# Substitutions in a nanobody modelled against a Neisseria SRPBCC domain-containing protein

The target was an SRPBCC domain-containing protein from Neisseria.

Target sequence: MQIITIELNIQAPAHTVWQCLTFPEHITGWNFAHESWHCPSAESDLRPGGRFSYRMEARDGSFGFDYSGVFDDIQAERSLHYHLDDGRTVAVKLLPQGGNATLLRESFQADAQHDADTQRNGWLAIAQNLARYAERQYAAGNRA

Starting nanobody, numbered sequentially: EVQLVESGGGLVQAGGSLRLSCVASGISLGLIMGAWYRQPPGNERDWVATIFFFGQYYADSVKGRFTVSRDNAKNTLYLQMNSLEPEDTATYYCWDEPPQIWGQGTLVTVSS

The two are predicted to dock like this:
């Protein structure tokens, strides 16, 4: 199987999740798999054919790289399709679940140099960080 | 009790191949990032290759010759080294994050 799919329930509406997923000022807040890493900058031309580049770095300075690619299809608050610079595809879907909840479904082409579990766990760790971030954003907006 | 142990080093002729292994103990692999570094005799430790859950990256000096890979079921990080050159002679170290630990090293000697 070359496609891996993860799903998460997020206690925030699709509008909030979409903003957190796509706005660079939010992306820098969640786009890392572990607290020893961070995403110090993000750039995104959010349109079909637009490029994105999210800088990911170890906090100790030992290594960094750009998570980069091109958007293929965008349906605001519902789905985001893109491909990485190595050609692997990623699809992200937001499925409203009633109330203030969203199901995040993310499908990506697997890298042949990894076992599937390692890839799933890493992608899931980032997605969980997005979920926690979006829930905090939604809660902060509701306190007023 | 948590450690990384490298193996597979040795003496090899130029143009040859070696496969290094790095076995983790005291922790389960579910690692976000693994890396290989090398320390040539009398020099500083240099970055060689890194593998993340979604990709791999290589120093320019080893691109096309070395391949990093991971097998979670065996709790092991690998470095396949092909077309070895005398300049590849070094002690090779694996590194893992989390929890940001180093292995003890394995010596690779490439003879002409």
């Amino acid at each position: 199987m070359q496609i891996i799919t993860i799903e998460l329930n997020i206690q925030a509406p699709a509008h909030t999740v979409w903003q957190c997923l796509t706005f660079p000022e939010h992306i820098t807040g969640w786009n890392f798999a572990h607290e020893s890493w961070h995403c110090p900058s993000a750039e995104s031309d959010l349109r079909p054919g637009g490029r994105f580049s999210y800088r990911m770095e170890a906090r100790d300075g030992s290594f960094g790289f750009d998570y980069s690619g091109v958007f293929d299809d965008i349906q605001a608050e519902r789905s985001l399709h893109y491909h990485l610079d190595d050609g692997r595809t990623v699809a992200v879907k937001l499925l409203p679940q009633g109330g203030n909840a969203t199901l995040l479904r993310e499908s990506f082409q697997a890298d042949a140099q990894h076992d599937a579990d390692t890839q799933r766990n890493g992608w899931l760790a980032i997605a969980q960080n997005l979920a926690r971030y979006a829930e905090r954003q939604y809660a902060a907006g509701n306190r007023a | 009790e948590v450690q990384l142990v490298e193996s597979g080093g040795g003496l090899v002729q130029a143009g040859g191949s070696l496969r290094l292994s790095c076995v983790a103990s005291g922790i389960s692999l579910g690692l976000i990032m693994g890396a290989w570094y090398r320390q040539p005799p009398g020099n500083e430790r240099d970055w060689v290759a890194t593998i993340f859950f979604f990709g791999q990256y290589y120093a320019d000096s080893v691109k096309g010759r070395f391949t990093v890979s991971r097998d979670n079921a065996k709790n092991t990080l690998y470095l396949q080294m092909n077309s070895l050159e005398p300049e590849d002679t070094a002690t090779y170290y694996c590194w893992d994050e989390p929890p940001q630990i180093w292995g003890q090293g394995t010596l690779v000697t490439v003879s002409s």

All structures and binding outcomes described here were computed, and none was measured in an assay.

## Step 1. Y57I

Variant Y57I was predicted to be a compromised binder. Tyr57, in CDR2, had rested against target Phe65. With isoleucine, no reliable binding mode emerged, so the loss could not be traced to a contact. The starting design remained the incumbent.

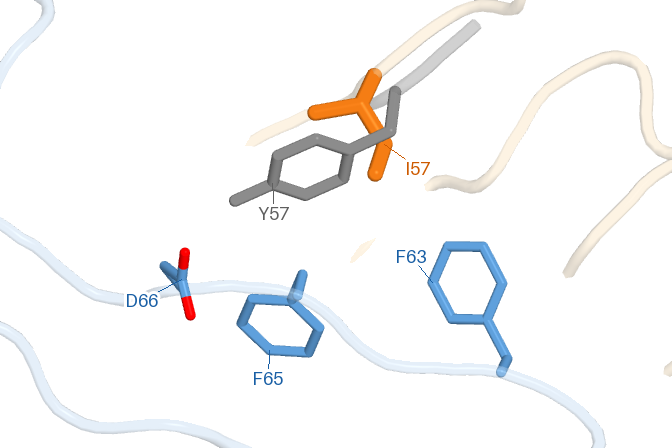
Y57I beside target Phe63, Phe65 and Asp66, with the old side chain gray, the new one orange and target residues blue. Here and below, any dashes link polar atoms that lie close in one sampled model; the discussion ignores those that don't recur across predictions.

## Step 2. F52Q

The modelled interface of F52Q was likely worse than the incumbent's. Phe52, in CDR2, had packed against target Trp37 and Phe65 and hydrogen-bonded through its backbone to target His114. The glutamine variant could not be placed confidently, leaving the cause unresolved, and was discarded.

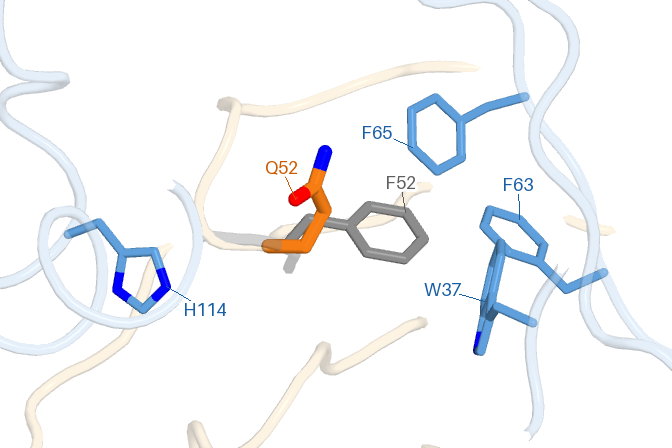
F52Q with target Trp37, Phe63, Phe65 and His114.

## Step 3. F53V and F54M

There was reason to expect that F53V with F54M weakened binding. In CDR2, Phe53 had touched target Ala33 and the helix bearing Gly122, Trp123 and Ile126, while Phe54 lay against target Met56, Phe65, Tyr67 and Trp123. Removing both rings may have left this hydrophobic surface poorly covered, although the variant's placement was uncertain. Neither substitution was kept.

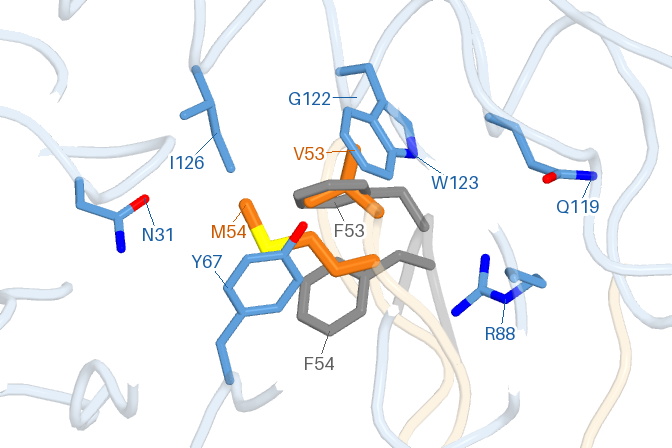
F53V and F54M near target Tyr67, Arg88, Gly122, Trp123 and Ile126.

## Step 4. G30P and F53L

The G30P/F53L variant behaved in the model as a poorer binder and was dropped. Gly30, in CDR1, had made no consistent target contact. Proline could have constrained that loop, or leucine could have covered the target helix less well than Phe53. No dependable complex was obtained to distinguish these possibilities.

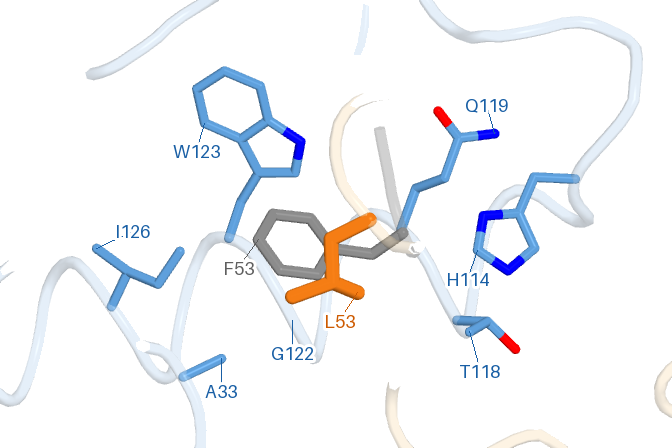
F53L facing target Ala33, Gly122, Trp123 and Ile126.

## Step 5. F54L and Q100K

The interface predicted for F54L with Q100K was likely better than the incumbent's. Leu54 retained the ring's packing partners and the backbone hydrogen bond to target Arg88, and also reached target Ile126. In CDR3, Gln100 had only grazed target Ser36 and Asp60, whereas the positively charged Lys100 formed a salt bridge with Asp60.

Either gain may have outweighed the contacts lost between binder Ile32 and target Ala33, and between binder Glu97 and target Ser36 and Trp37. Both substitutions entered the incumbent.

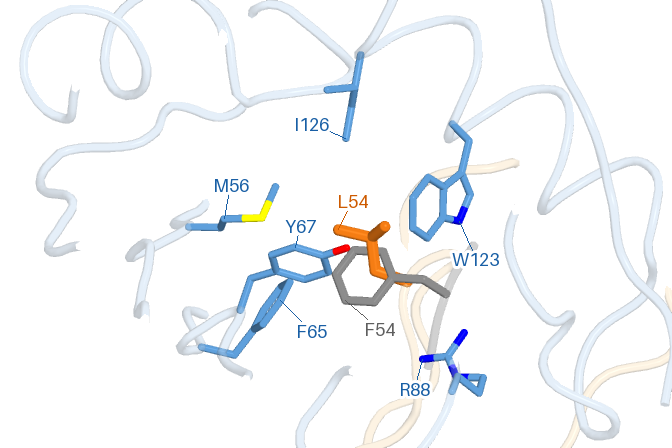
F54L among target Met56, Phe65, Tyr67, Arg88, Trp123 and Ile126.

## Step 6. F52L and L54V

F52L with L54V was expected to make binding neither appreciably stronger nor weaker. Leu52 preserved the packing against target Trp37 and Phe65. The shorter Val54 lost target Met56 and Ile126 but kept Phe65, Tyr67, Trp123 and the bond to Arg88. Smaller hydrophobic side chains thus appeared tolerable in this combination, but the incumbent stood.

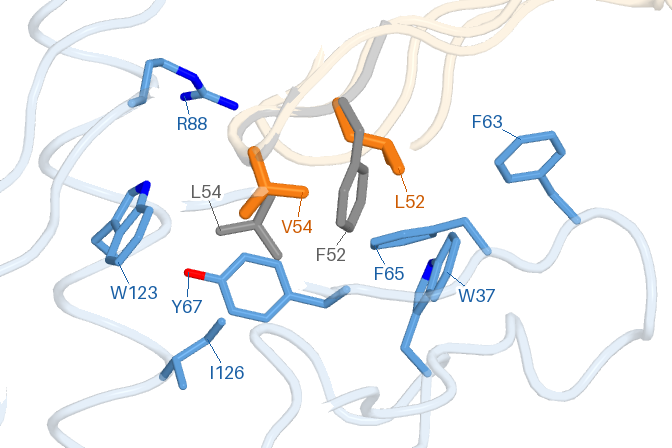
F52L and L54V with target Trp37, Phe65, Tyr67, Trp123 and Ile126.

## Step 7. F52N

Variant F52N was predicted to be an improved binder and became the incumbent. Asn52 gave up target Trp37 while still touching Phe65. Elsewhere, binder Phe53 gained a backbone hydrogen bond to target Trp123, and binder Gln56 packed against target Asp111. The compact asparagine may have let CDR2 settle more favorably. Polarity alone was an unlikely explanation, since the longer glutamine had fared worse, albeit in the starting background.

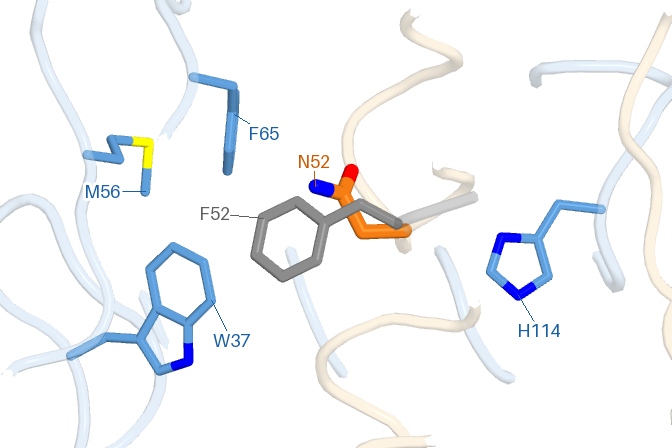
F52N beside target Trp37, Met56, Phe65 and His114.

## Step 8. I32Y and M33L

The computed interface of I32Y with M33L was likely far worse than the incumbent's. In CDR1, Tyr32 kept isoleucine's contacts with target His34 and Trp37, and added packing and a hydrogen bond to the backbone of target Ala33. Leu33 held target Phe63 but lost methionine's contact with Trp37. That loss, or the bulk of tyrosine, may have been responsible, and both substitutions were rejected.

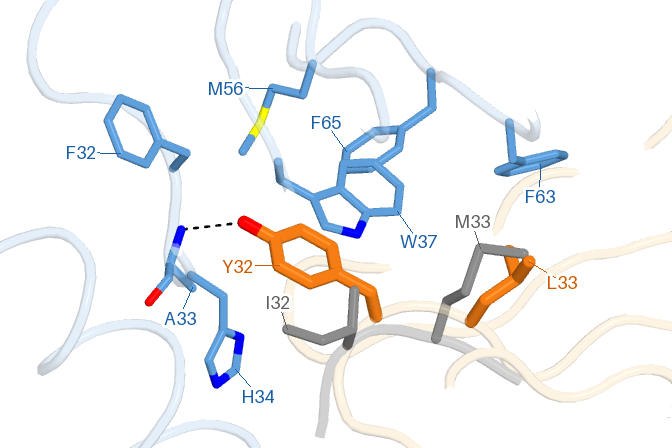
I32Y and M33L near target Ala33, His34, Trp37 and Phe63.

## Step 9. G55M and Y57I

There was reason to expect that G55M with Y57I strengthened binding. Gly55, in CDR2, had merely brushed target Arg88 and Asp111. Met55 instead packed against target Phe65 and Tyr67, while Ile57 maintained tyrosine's contact with Phe65. In the framework, Arg70 gained a backbone-to-backbone hydrogen bond with target Asp115, against which binder Asn72 no longer packed.

Methionine's flexible, nonpolar chain plausibly suited the aromatic surface. Y57I alone had been unfavorable in Step 1, but the background had since changed, so credit could not be apportioned. Both were carried forward.

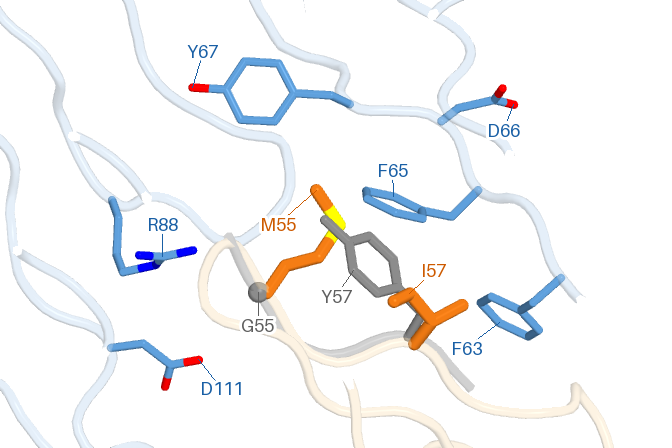
G55M and Y57I with target Phe65, Tyr67, Arg88 and Asp111.

## Step 10. F53I and Q56T

The F53I/Q56T variant was modelled as a compromised binder and was not retained. Ile53 kept target Gly122 and the backbone bond to Trp123, but lost packing against Ala33, Trp123 and Ile126. Thr56 still touched target Gln113, though its hydrogen bond to Asp111 now involved the backbone. At target Asp115, contacts from binder Asn72 replaced the bond from binder Arg70. Reduced coverage of the helix was a plausible cause, although Q56T may have contributed.

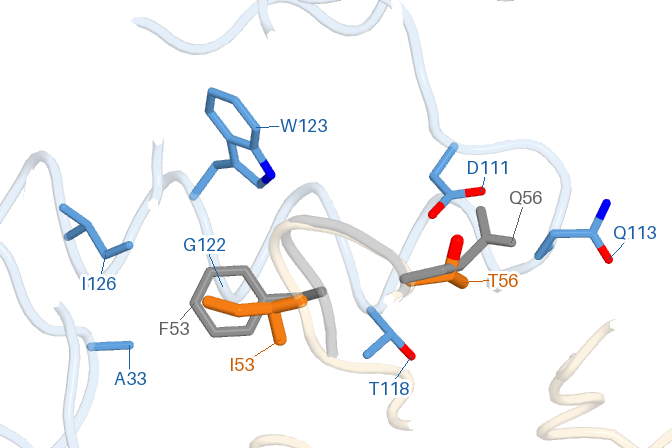
F53I and Q56T near target Ala33, Asp111, Gln113, Gly122, Trp123 and Ile126.

## Step 11. L31E

The predicted interface of L31E was likely better than the incumbent's, and the substitution was adopted. Leu31, in CDR1, had packed against Thr118, Asn121 and Gly122 on the target helix, whereas Glu31 touched only Thr118. Binder Phe53 also lost its packing against target Trp123.

However, binder Arg70 exchanged its backbone bond with target Asp115 for a salt bridge, and binder Asn72 gained packing and a hydrogen bond there. The benefit may therefore have been indirect, with glutamate also suiting a partly exposed position.

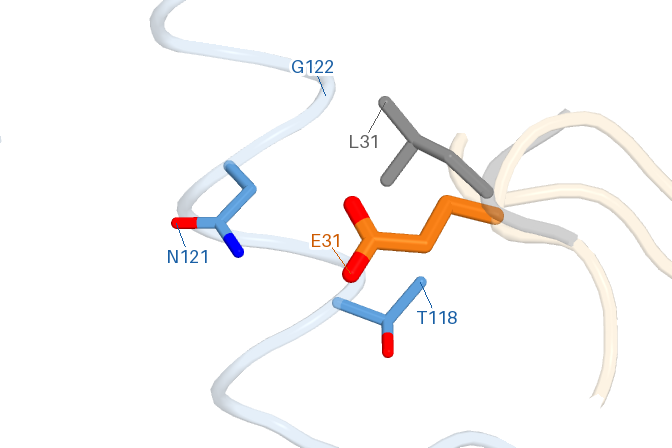
L31E beside target Thr118, Asn121 and Gly122.

## Step 12. T50I and L54W

T50I with L54W was expected to make binding much weaker. Ile50, in CDR2, touched target Phe63 as threonine had, and Trp54 retained all of leucine's partners. Although binder Glu97 regained its bond to target Ser36, binder Met33 lost target Phe63, binder Phe53 lost its bond to target Trp123, and binder Gln56 stopped packing against target Asp111. The added bulk may have displaced these neighbors. The incumbent was unchanged.

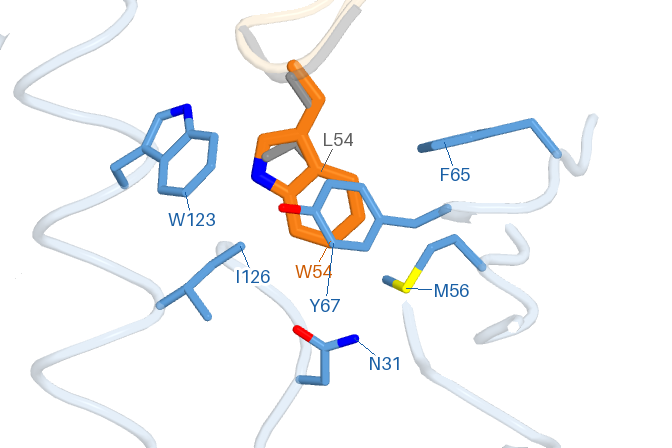
L54W among target Met56, Phe65, Tyr67, Trp123 and Ile126.

## Step 13. I51F

Variant I51F was predicted to be a severely compromised binder and was set aside. Ile51, in CDR2, had packed against Gln113 and His114 in a target loop. A phenyl ring may have been too large for that space, but no credible arrangement of the complex was available to confirm this.

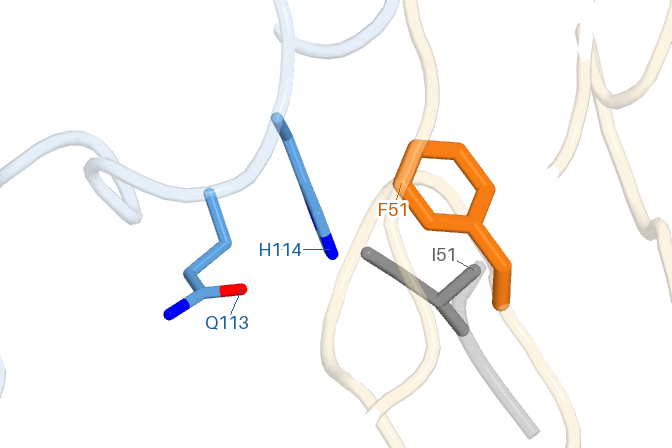
I51F next to target Gln113 and His114.

## Step 14. L54M and M55R

The modelled interface of L54M with M55R was likely far worse than the incumbent's, and neither was adopted. Binder Leu54 and Met55 had both covered target Phe65 and Tyr67. Arginine would bring a positive charge to this hydrophobic patch, near target Arg88. The variant's orientation was unresolved, however, and L54M could equally have been harmful.

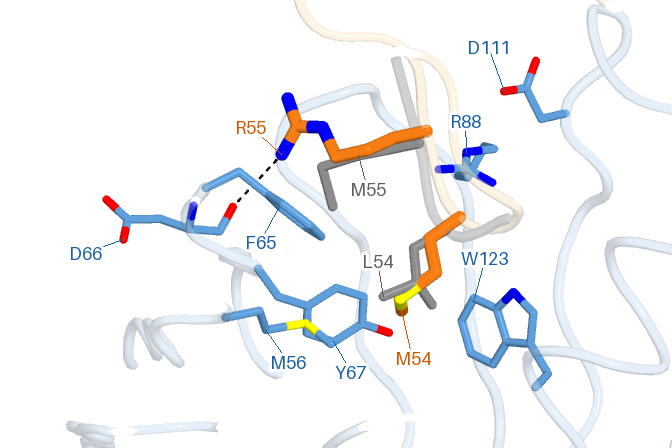
L54M and M55R near target Met56, Phe65, Tyr67, Arg88 and Trp123.

## Step 15. I51V and L54V

There was reason to expect that I51V with L54V greatly weakened binding, and the pair was rejected. Both shortened side chains at the interface, Ile51 against target Gln113 and His114, and Leu54 against the aromatic patch. Val54 had been tolerated in Step 6, which cast suspicion on Val51, although the background differed and no trustworthy complex emerged.

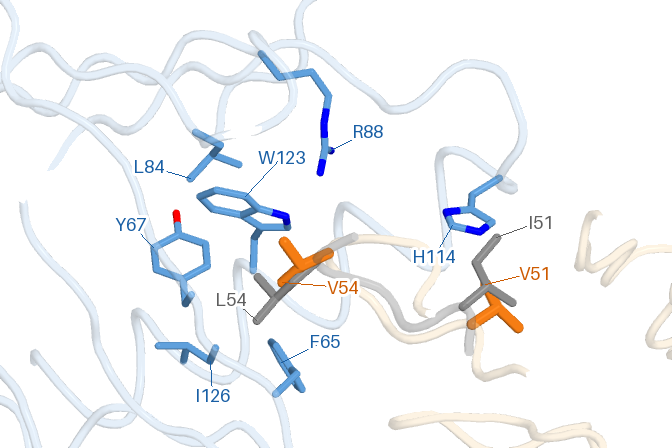
I51V and L54V with target Phe65, Tyr67, His114, Trp123 and Ile126.

## The resulting design and the target's preferences

The best design was the Step 11 incumbent, carrying L31E, F52N, F54L, G55M, Y57I and Q100K. It was predicted to bind far better than the starting nanobody, through a confidently modelled interface.

Final sequence: EVQLVESGGGLVQAGGSLRLSCVASGISLGEIMGAWYRQPPGNERDWVATINFLMQIYADSVKGRFTVSRDNAKNTLYLQMNSLEPEDTATYYCWDEPPKIWGQGTLVTVSS

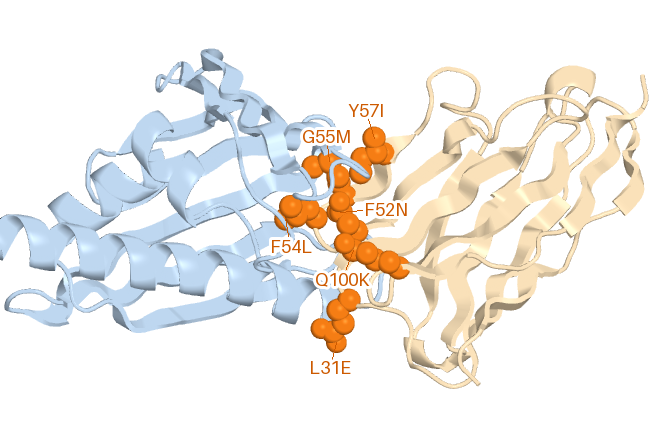
The final complex, with the target pale blue, the binder pale orange and side chains differing from the start as orange spheres.

The predictions favored a largely hydrophobic CDR2 at the center of the interface. Binder Phe53 lay against the target helix, Leu54 spanned that helix and the strands bearing Met56, Phe65 and Tyr67, and Met55 and Ile57 extended the coverage of Phe65. Binder Ile51 fitted against target Gln113 and His114, while Ile32 and Met33 covered target His34, Trp37 and Phe63.

Polar side chains were favored around this core, namely asparagine at binder position 52 and glutamate at 31. The target's acidic loop residues also found partners, with binder Lys100 at Asp60, Gln56 at Asp111, and Arg70 and Asn72 at Asp115.

The clearest substitution to avoid was phenylalanine at binder position 51. On the evidence of paired substitutions only, the predictions also disfavored valine there, aliphatic replacements for Phe53, tryptophan or methionine at 54, arginine at 55, and Tyr32 combined with Leu33.